# Editing a nanobody against a DUF1488 protein

The target was a DUF1488 domain-containing protein from Alcaligenaceae, possibly a single domain of it. Its site spanned helices, strands and loops, mixing acidic side chains with nonpolar patches.

Target sequence: MGTFASATNAQVKDDDIIFSLTIKGEPRKFEISGDALRECFGAEDGTGSALLKAFERGSERIRAAAEEALNAPTDGITPLGTGDFEE

Starting nanobody: EVQLVESGGGVVQPGGSLRLSCAASGFTFRINNMYWYRQAAGIERELIASITSRGRTYYVKSVKGRFTISRDNSENTMYLQMNSLRAEDTGLYYCAKRRPVPPSGAVLPPEKRLYWGQGTLVTVSS

Computed backbone of the complex, before any changes:
């Protein structure tokens, strides 16, 4: 829907968004929770449209969190949650 | 003040078991993904397991099937159950959480990305 979602091949899956970034030359997969999108980035509900709008609003902080986060060791998908954006 | 305090380390024989605890304070534990790392002598700390705020778990291949991470949000505590211990599991075990990304979106240098505990020593020896 937006520039960040296209660039990261973002897919809504259940209540989450799965997306990809290349970090230090390696492609990496991430998941940001619907809770984080609602609590931190203003998603109004759990619809795919609302989640993607919040994902675009949060693009700078989400990219930073992904760059700082560690890969999930067992399946290669690194989860991002509310605690990655709030005290 | 974010504080993470590991406990439960000790000396065990190969094939033995230990249960580590991480007592957390100074932040909202239940919304945070939590991590266990370990460090053997002479090498860098390595991520070995993680658990999301919702309880979904991930493990590195070397511990998968032997270690179980869990959390108790009512006690602000994370656990690592370690079974079938091997000599290569010897090391200092740390719990960790990520620092929240600031509203500016600034990326922190690697040494400032995590809060750490002081570690608890696990020695597996015959």
């Amino acid at each position: 829907m937006g520039t960040f979602a296209s660039a990261t091949n973002a897919q809504v899956k259940d209540d989450d968004i799965i997306f990809s970034l290349t970090i230090k030359g390696e492609p990496r997969k991430f998941e940001i929770s619907g809770d984080a999108l609602r609590e931190c980035f203003g998603a109004e509900d759990g619809t795919g449209s609302a989640l993607l709008k919040a994902f675009e609003r949060g693009s700078e902080r989400i990219r930073a969190a992904a760059e700082e986060a560690l890969n999930a060791p067992t399946d290669g998908i690194t989860p991002l949650g509310t605690g990655d954006f709030e005290e | 003040e974010v504080q993470l305090v590991e406990s439960g380390g000790g000396v065990v024989q190969p094939g033995g078991s230990l249960r580590l605890s991480c007592a957390a304070s100074g932040f909202t534990f239940r919304i945070n993904n939590m991590y266990w790392y370990r460090q053997a002598a002479g090498i860098e700390r390595e991520l070995i397991a993680s658990i999301t705020s919702r309880g979904r778990t991930y493990y590195v291949k070397s511990v998968k099937g032997r270690f179980t991470i869990s959390r108790d949000n009512s006690e602000n505590t994370m656990y690592l159950q370690m079974n079938s211990l091997r000599a290569e599991d010897t090391g200092l075990y740390y719990c960790a959480k990520r620092r929240p990304v600031p509203p500016s979106g600034a990326v922190l240098p690697p040494e400032k990305r995590l809060y750490w505990g002081q570690g608890t020593l696990v020695t597996v020896s015959s």

All structures and outcomes here were computed predictions, and none was measured in a laboratory. Numbering runs sequentially along each chain, without an antibody scheme, and residues belong to the nanobody unless marked as the target's. Each variant was compared with its parent, the best design so far, and its edits were kept only where stated.

1. The edits were I31->V, R98->K and P102->V. I31 in CDR1 had packed against target T82 and G83. In CDR3, R98 had touched target A69, hydrogen-bonded to target P79's backbone and formed a salt bridge with target D84, while P102's backbone had bonded to target R61. The result was a large predicted loss. K98 bonded instead to the backbone of target A65 and E68, and both valines lost contacts. Lysine probably could not reproduce arginine's branched bonding, though any of the edits could have contributed.

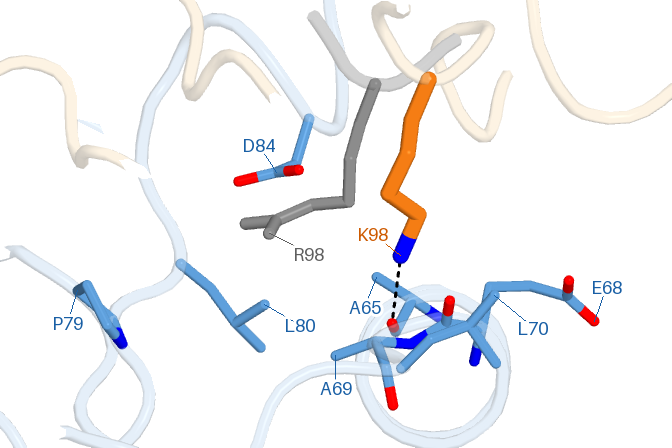
R98->K near target P79 and D84, with the old side chain gray, the new one orange and target residues blue. Here and below, any dashes link polar atoms that lie close in one sampled model; some don't hold up in repeat predictions, and the text doesn't count them.

2. R54->A removed a CDR2 side chain that had paired with target D15, D16 and D35, and P102->E changed the residue bonded to target R61. The prediction was essentially unchanged. A54 made no lasting contact, and E102 kept the backbone bond. Relief of repulsion from nearby target R38 may have offset the lost salt bridges.

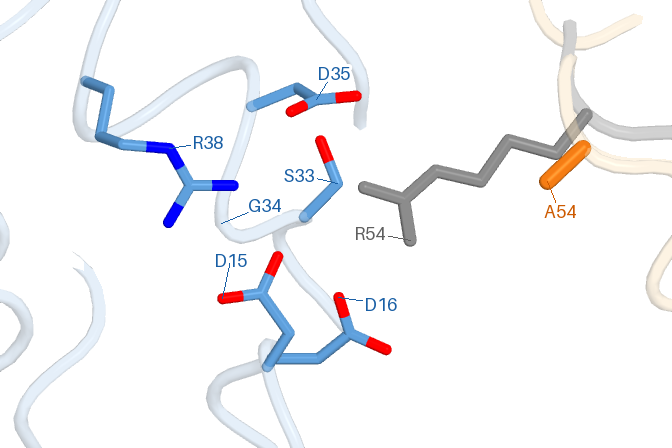
R54->A near target D15, D16, D35 and R38.

3. This variant combined N32->S, P103->R and V107->P. N32 and P103 had only grazed target G83 and R61, respectively, whereas V107 had rested on target A64, E67 and E68. It was computed to be unfavorable. P107 made little contact and R103 approached the positive target R61, suggesting lost packing or charge repulsion.

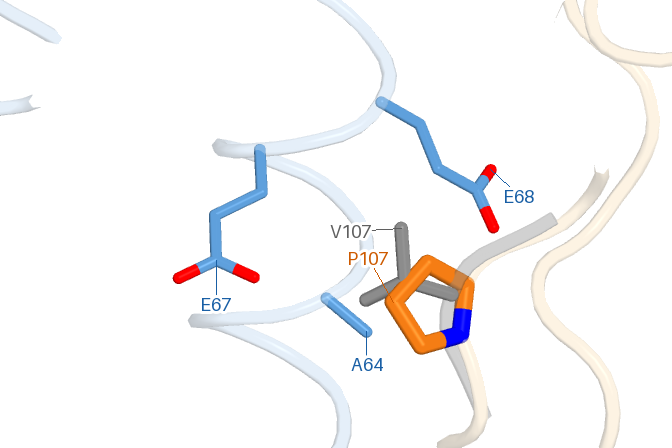
V107->P near target A64, E67 and E68.

4. Next came I31->N, Y58->I and P103->W. I31 had contacted target T82 and G83, Y58 in CDR2 had lain against target D75 and P79, and P103 had brushed target R61. The variant came out far behind in the prediction. I58 and W103 both found packing, but N31 lost its packing and backbone bond to target G83, a plausible cause.

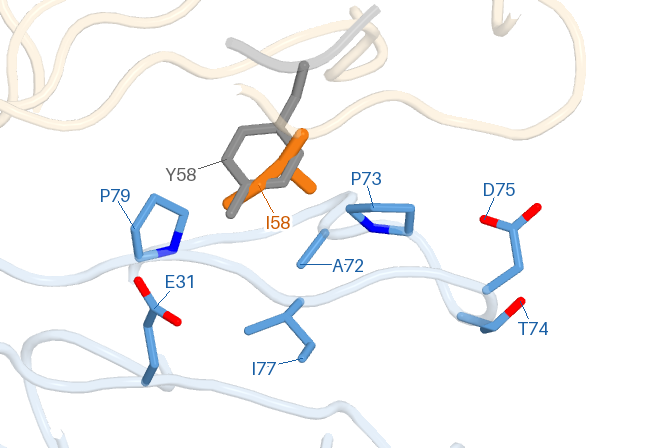
Y58->I near target D75, I77 and P79.

5. Y58->M replaced the ring on target D75 and P79, and R99->K altered a residue marginally touching target E68 and D84. The pair was computed to be neutral. M58 settled against target T74 and K99 stayed peripheral, so one packing contact may have substituted for another.

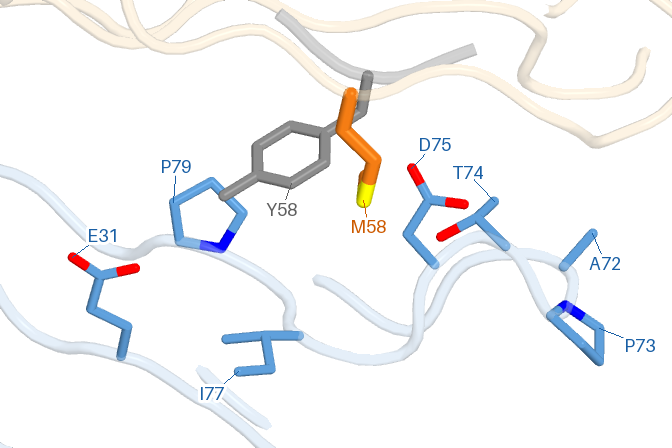
Y58->M near target T74, D75 and P79.

6. N32->S and V107->P were tried as a pair, changing the light touch on target G83 and the packing around target E68. They were predicted to destabilize the complex. S32 behaved like asparagine, but P107 only skimmed target E68, making lost valine packing the likelier cause. A loss therefore did not require P103->R.

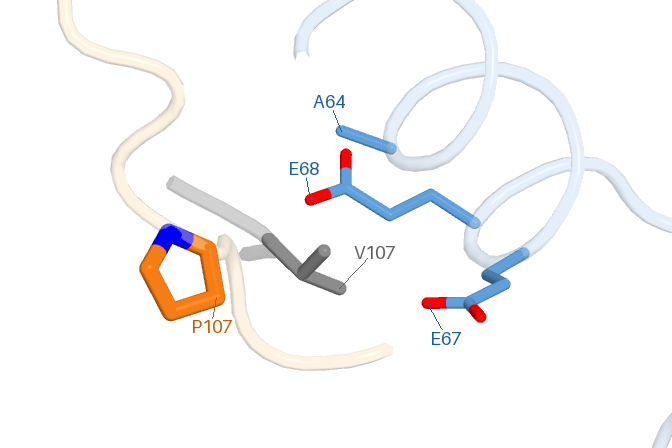
V107->P beside target A64, E67 and E68.

7. Y35->G removed a ring that had scarcely reached target P79, and P100->L changed a CDR3 residue lying on target F85, E86 and E87. The variant came out level in the prediction. L100 covered target D84 through E86, and N33 gained packing on target P79, which apparently preserved enough contact.

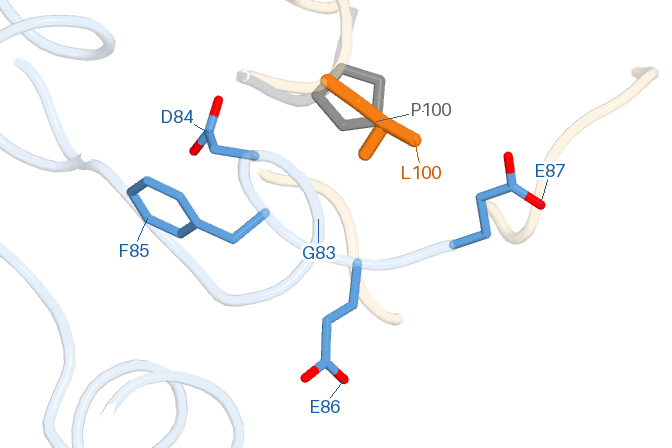
P100->L near target D84 through E87.

8. The edits were T28->E, N33->D and Y58->A. T28 had grazed target E87, N33 had bonded to target P79's backbone, and Y58 had covered target D75 and P79. A weaker binder was predicted. E28 and A58 made no stable contact, and D33 sat near target D84. Repulsion between acids and lost packing could both have mattered.

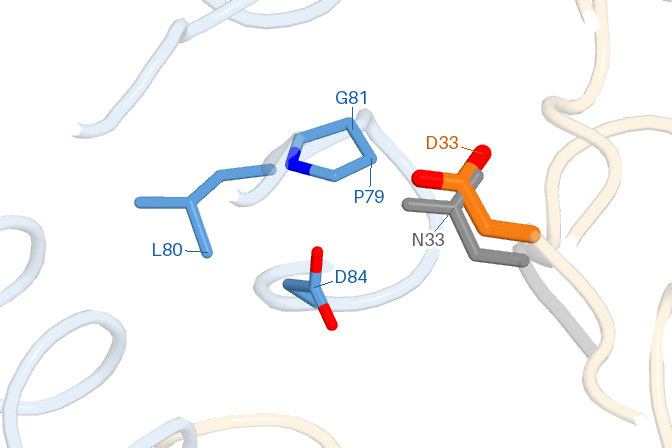
N33->D near target P79 and D84.

9. I31->Y enlarged the residue against target T82 and G83, while R113->N shortened a CDR3 side chain resting on target E68. This was computed to be highly unfavorable. The nanobody could not be placed reliably, so contacts offered no explanation.

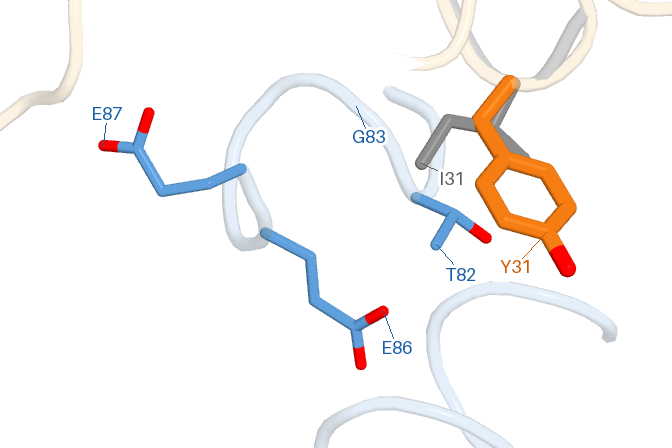
I31->Y overlaid on the parent's pose, near target T82 and G83.

10. N33->F and Y35->N changed two CDR1 residues at target P79, the first bonded to its backbone and the second just within reach. The pair was predicted to stabilize the complex and was kept. F33 lay across target P79, L80 and G81, while N35 made no persistent contact. A broad ring probably suited this strand better than a small polar group, although neither edit was tested alone.

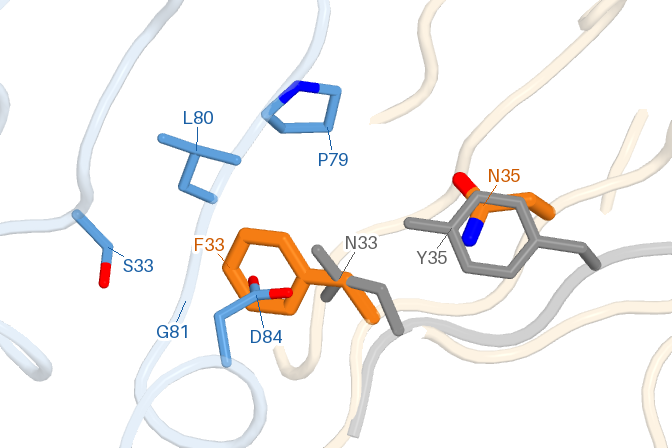
N33->F and Y35->N near target P79, L80 and G81.

11. The new parent received T52->F, P102->E and L108->Y. T52 had packed against target P79, P102 had bonded to target R61, and L108 had brushed target E68. A large predicted loss followed. Y108 gained contact with target E68, but framework residues Y37 and R45 lost their hold on target L70 and N71. The bulkier rings may have shifted the nanobody.

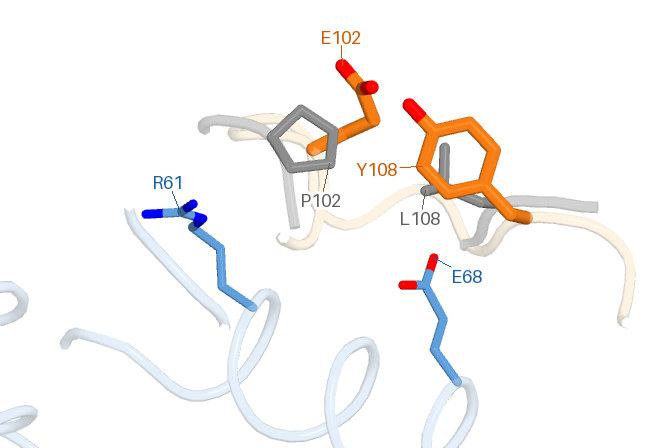
L108->Y and P102->E near target E68 and R61.

12. R56->K changed a CDR2 residue paired with target D16, and L114->N changed a CDR3 residue resting on target L70. The variant came out ahead in the prediction and became the parent. K56 bridged both target D16 and E31, which perhaps outweighed N114's fainter contact with target L70.

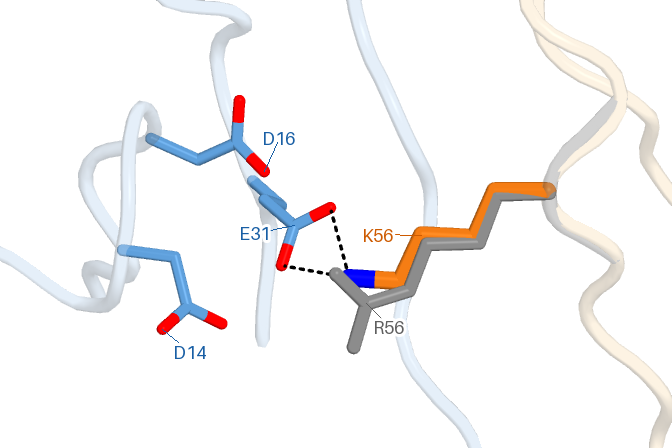
R56->K near target D16 and E31.

13. R54->H came with Y58->L. In this parent, R54 had paired with target D35, and Y58 had contacted target E31, I77 and P79, hydrogen-bonding to the first. The variant was expected to be a much weaker binder. H54 lost the salt bridge, and L58 no longer reached target E31. Both positions had tolerated edits earlier, so the combination or the changed parent may have mattered.

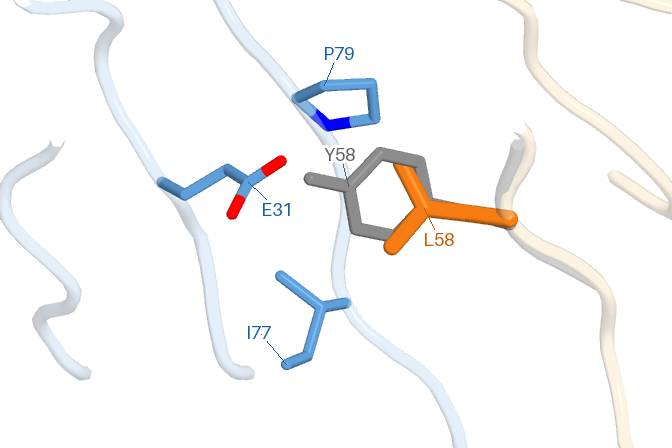
Y58->L near target E31, I77 and P79.

14. This variant carried N32->Y, Y58->F and P102->S. N32 had grazed target G83, Y58 had bonded to target E31 alongside its packing, and P102 had bonded to target R61. The result was a predicted gain, and all three edits were kept. Y32 packed against target G83, F58 retained the ring's packing, and S102 lost its bond. Elsewhere, K61 gained a backbone bond to target D75, and R113 a salt bridge to target E68. These additions plausibly outweighed the lost bonds.

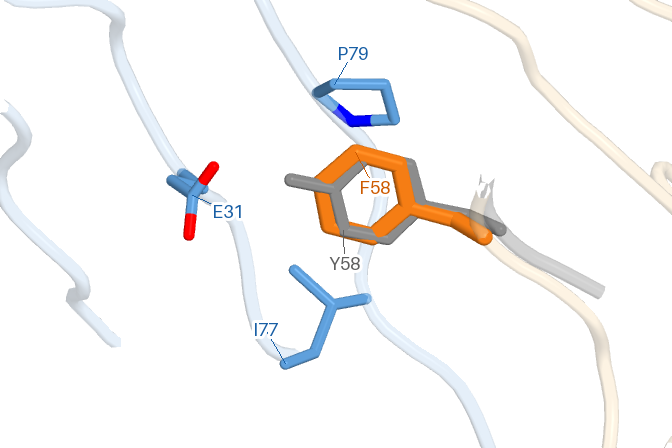
Y58->F near target E31, I77 and P79.

15. The edits were K56->R, V107->L and R113->F. K56 had bridged target D16 and E31, while V107 and R113 had both contacted target E68. They were predicted to destabilize the complex greatly. No dependable binding arrangement emerged, so removal of the charge facing target E68 was only one possible cause.

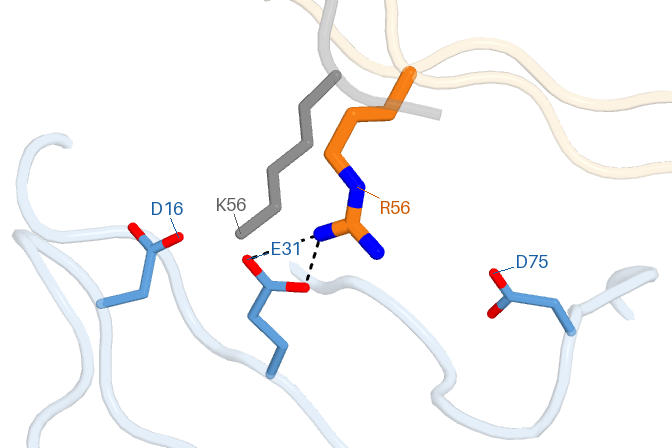
K56->R near target D16 and E31.

16. F33->Y added a hydroxyl to the ring on target P79 through G81, and R113->N removed the charge paired with target E68. The variant fell behind in the prediction. Y33 kept the same partners, whereas N113 traded the salt bridge for a hydrogen bond, the more evident explanation.

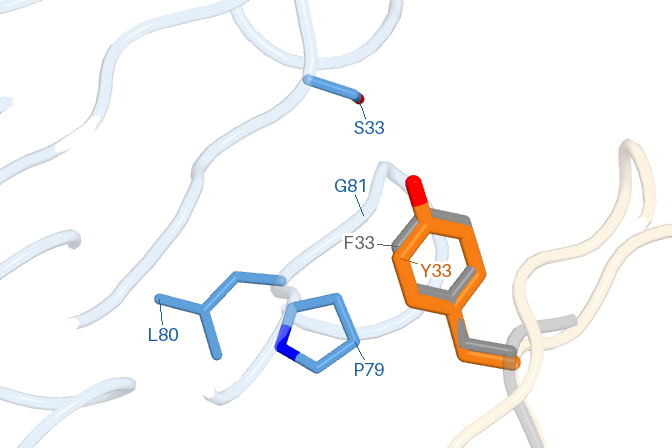
F33->Y near target P79, L80 and G81.

17. R98->K, R99->L and R113->T replaced three CDR3 arginines. R98 had held target A69, P79 and D84, R99 had skimmed target G83 and D84, and R113 had paired with target E68. The set was computed to be strongly unfavorable. K98 turned to target E68, and T113 retained only packing. As in variant 1, lysine abandoned target P79 and D84, suggesting that charge alone was insufficient.

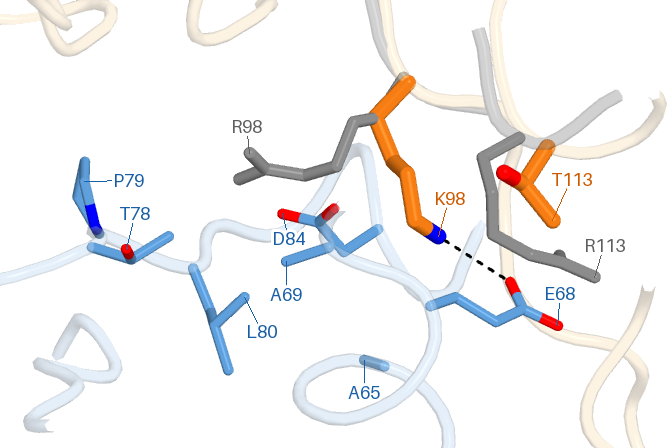
R98->K and R113->T near target E68, P79 and D84.

18. R98->Y, S102->D and P103->A replaced the arginine linking target P79 and D84 and two residues lightly touching target R61. The predicted loss was large. The binding geometry was too uncertain to interpret, though the outcome fitted the other variants lacking R98.

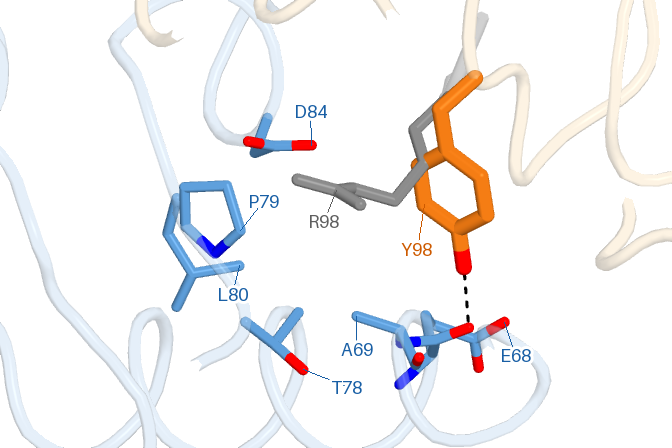
R98->Y near target A69, P79 and D84.

The best design was variant 14, which came out far ahead of the start in the prediction, with a confidently modelled interface. It carried N32->Y, N33->F, Y35->N, R56->K, Y58->F, P102->S and L114->N.

Final nanobody: EVQLVESGGGVVQPGGSLRLSCAASGFTFRIYFMNWYRQAAGIERELIASITSRGKTFYVKSVKGRFTISRDNSENTMYLQMNSLRAEDTGLYYCAKRRPVSPSGAVLPPEKRNYWGQGTLVTVSS

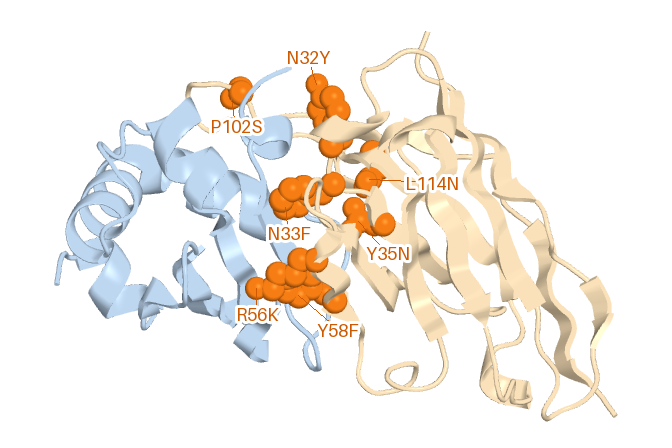
The final complex, with the target pale blue, the nanobody pale orange and side chains differing from the start as orange spheres.

Because edits came in groups, preferences at single positions remain inferences. The predictions favored aromatic packing along the target's I77 to G83 segment, supplied by Y32, F33 and F58. They also favored well-placed positive charges: R98 at target D84 and the target P79 backbone, K56 between target D16 and E31, and R113 at target E68. The compact nonpolar residues P100, V101 and V107 covered the target's helical surface and tail, while framework Y37, L47 and V60 met the target loop around L70 and P73.

The predictions disfavored variants that replaced I31, R98 or R113, put an acid at 33 or proline at 107, added rings at both 52 and 108, or combined histidine at 54 with leucine at 58. Positions 35, 99, 100 and 102 appeared more forgiving.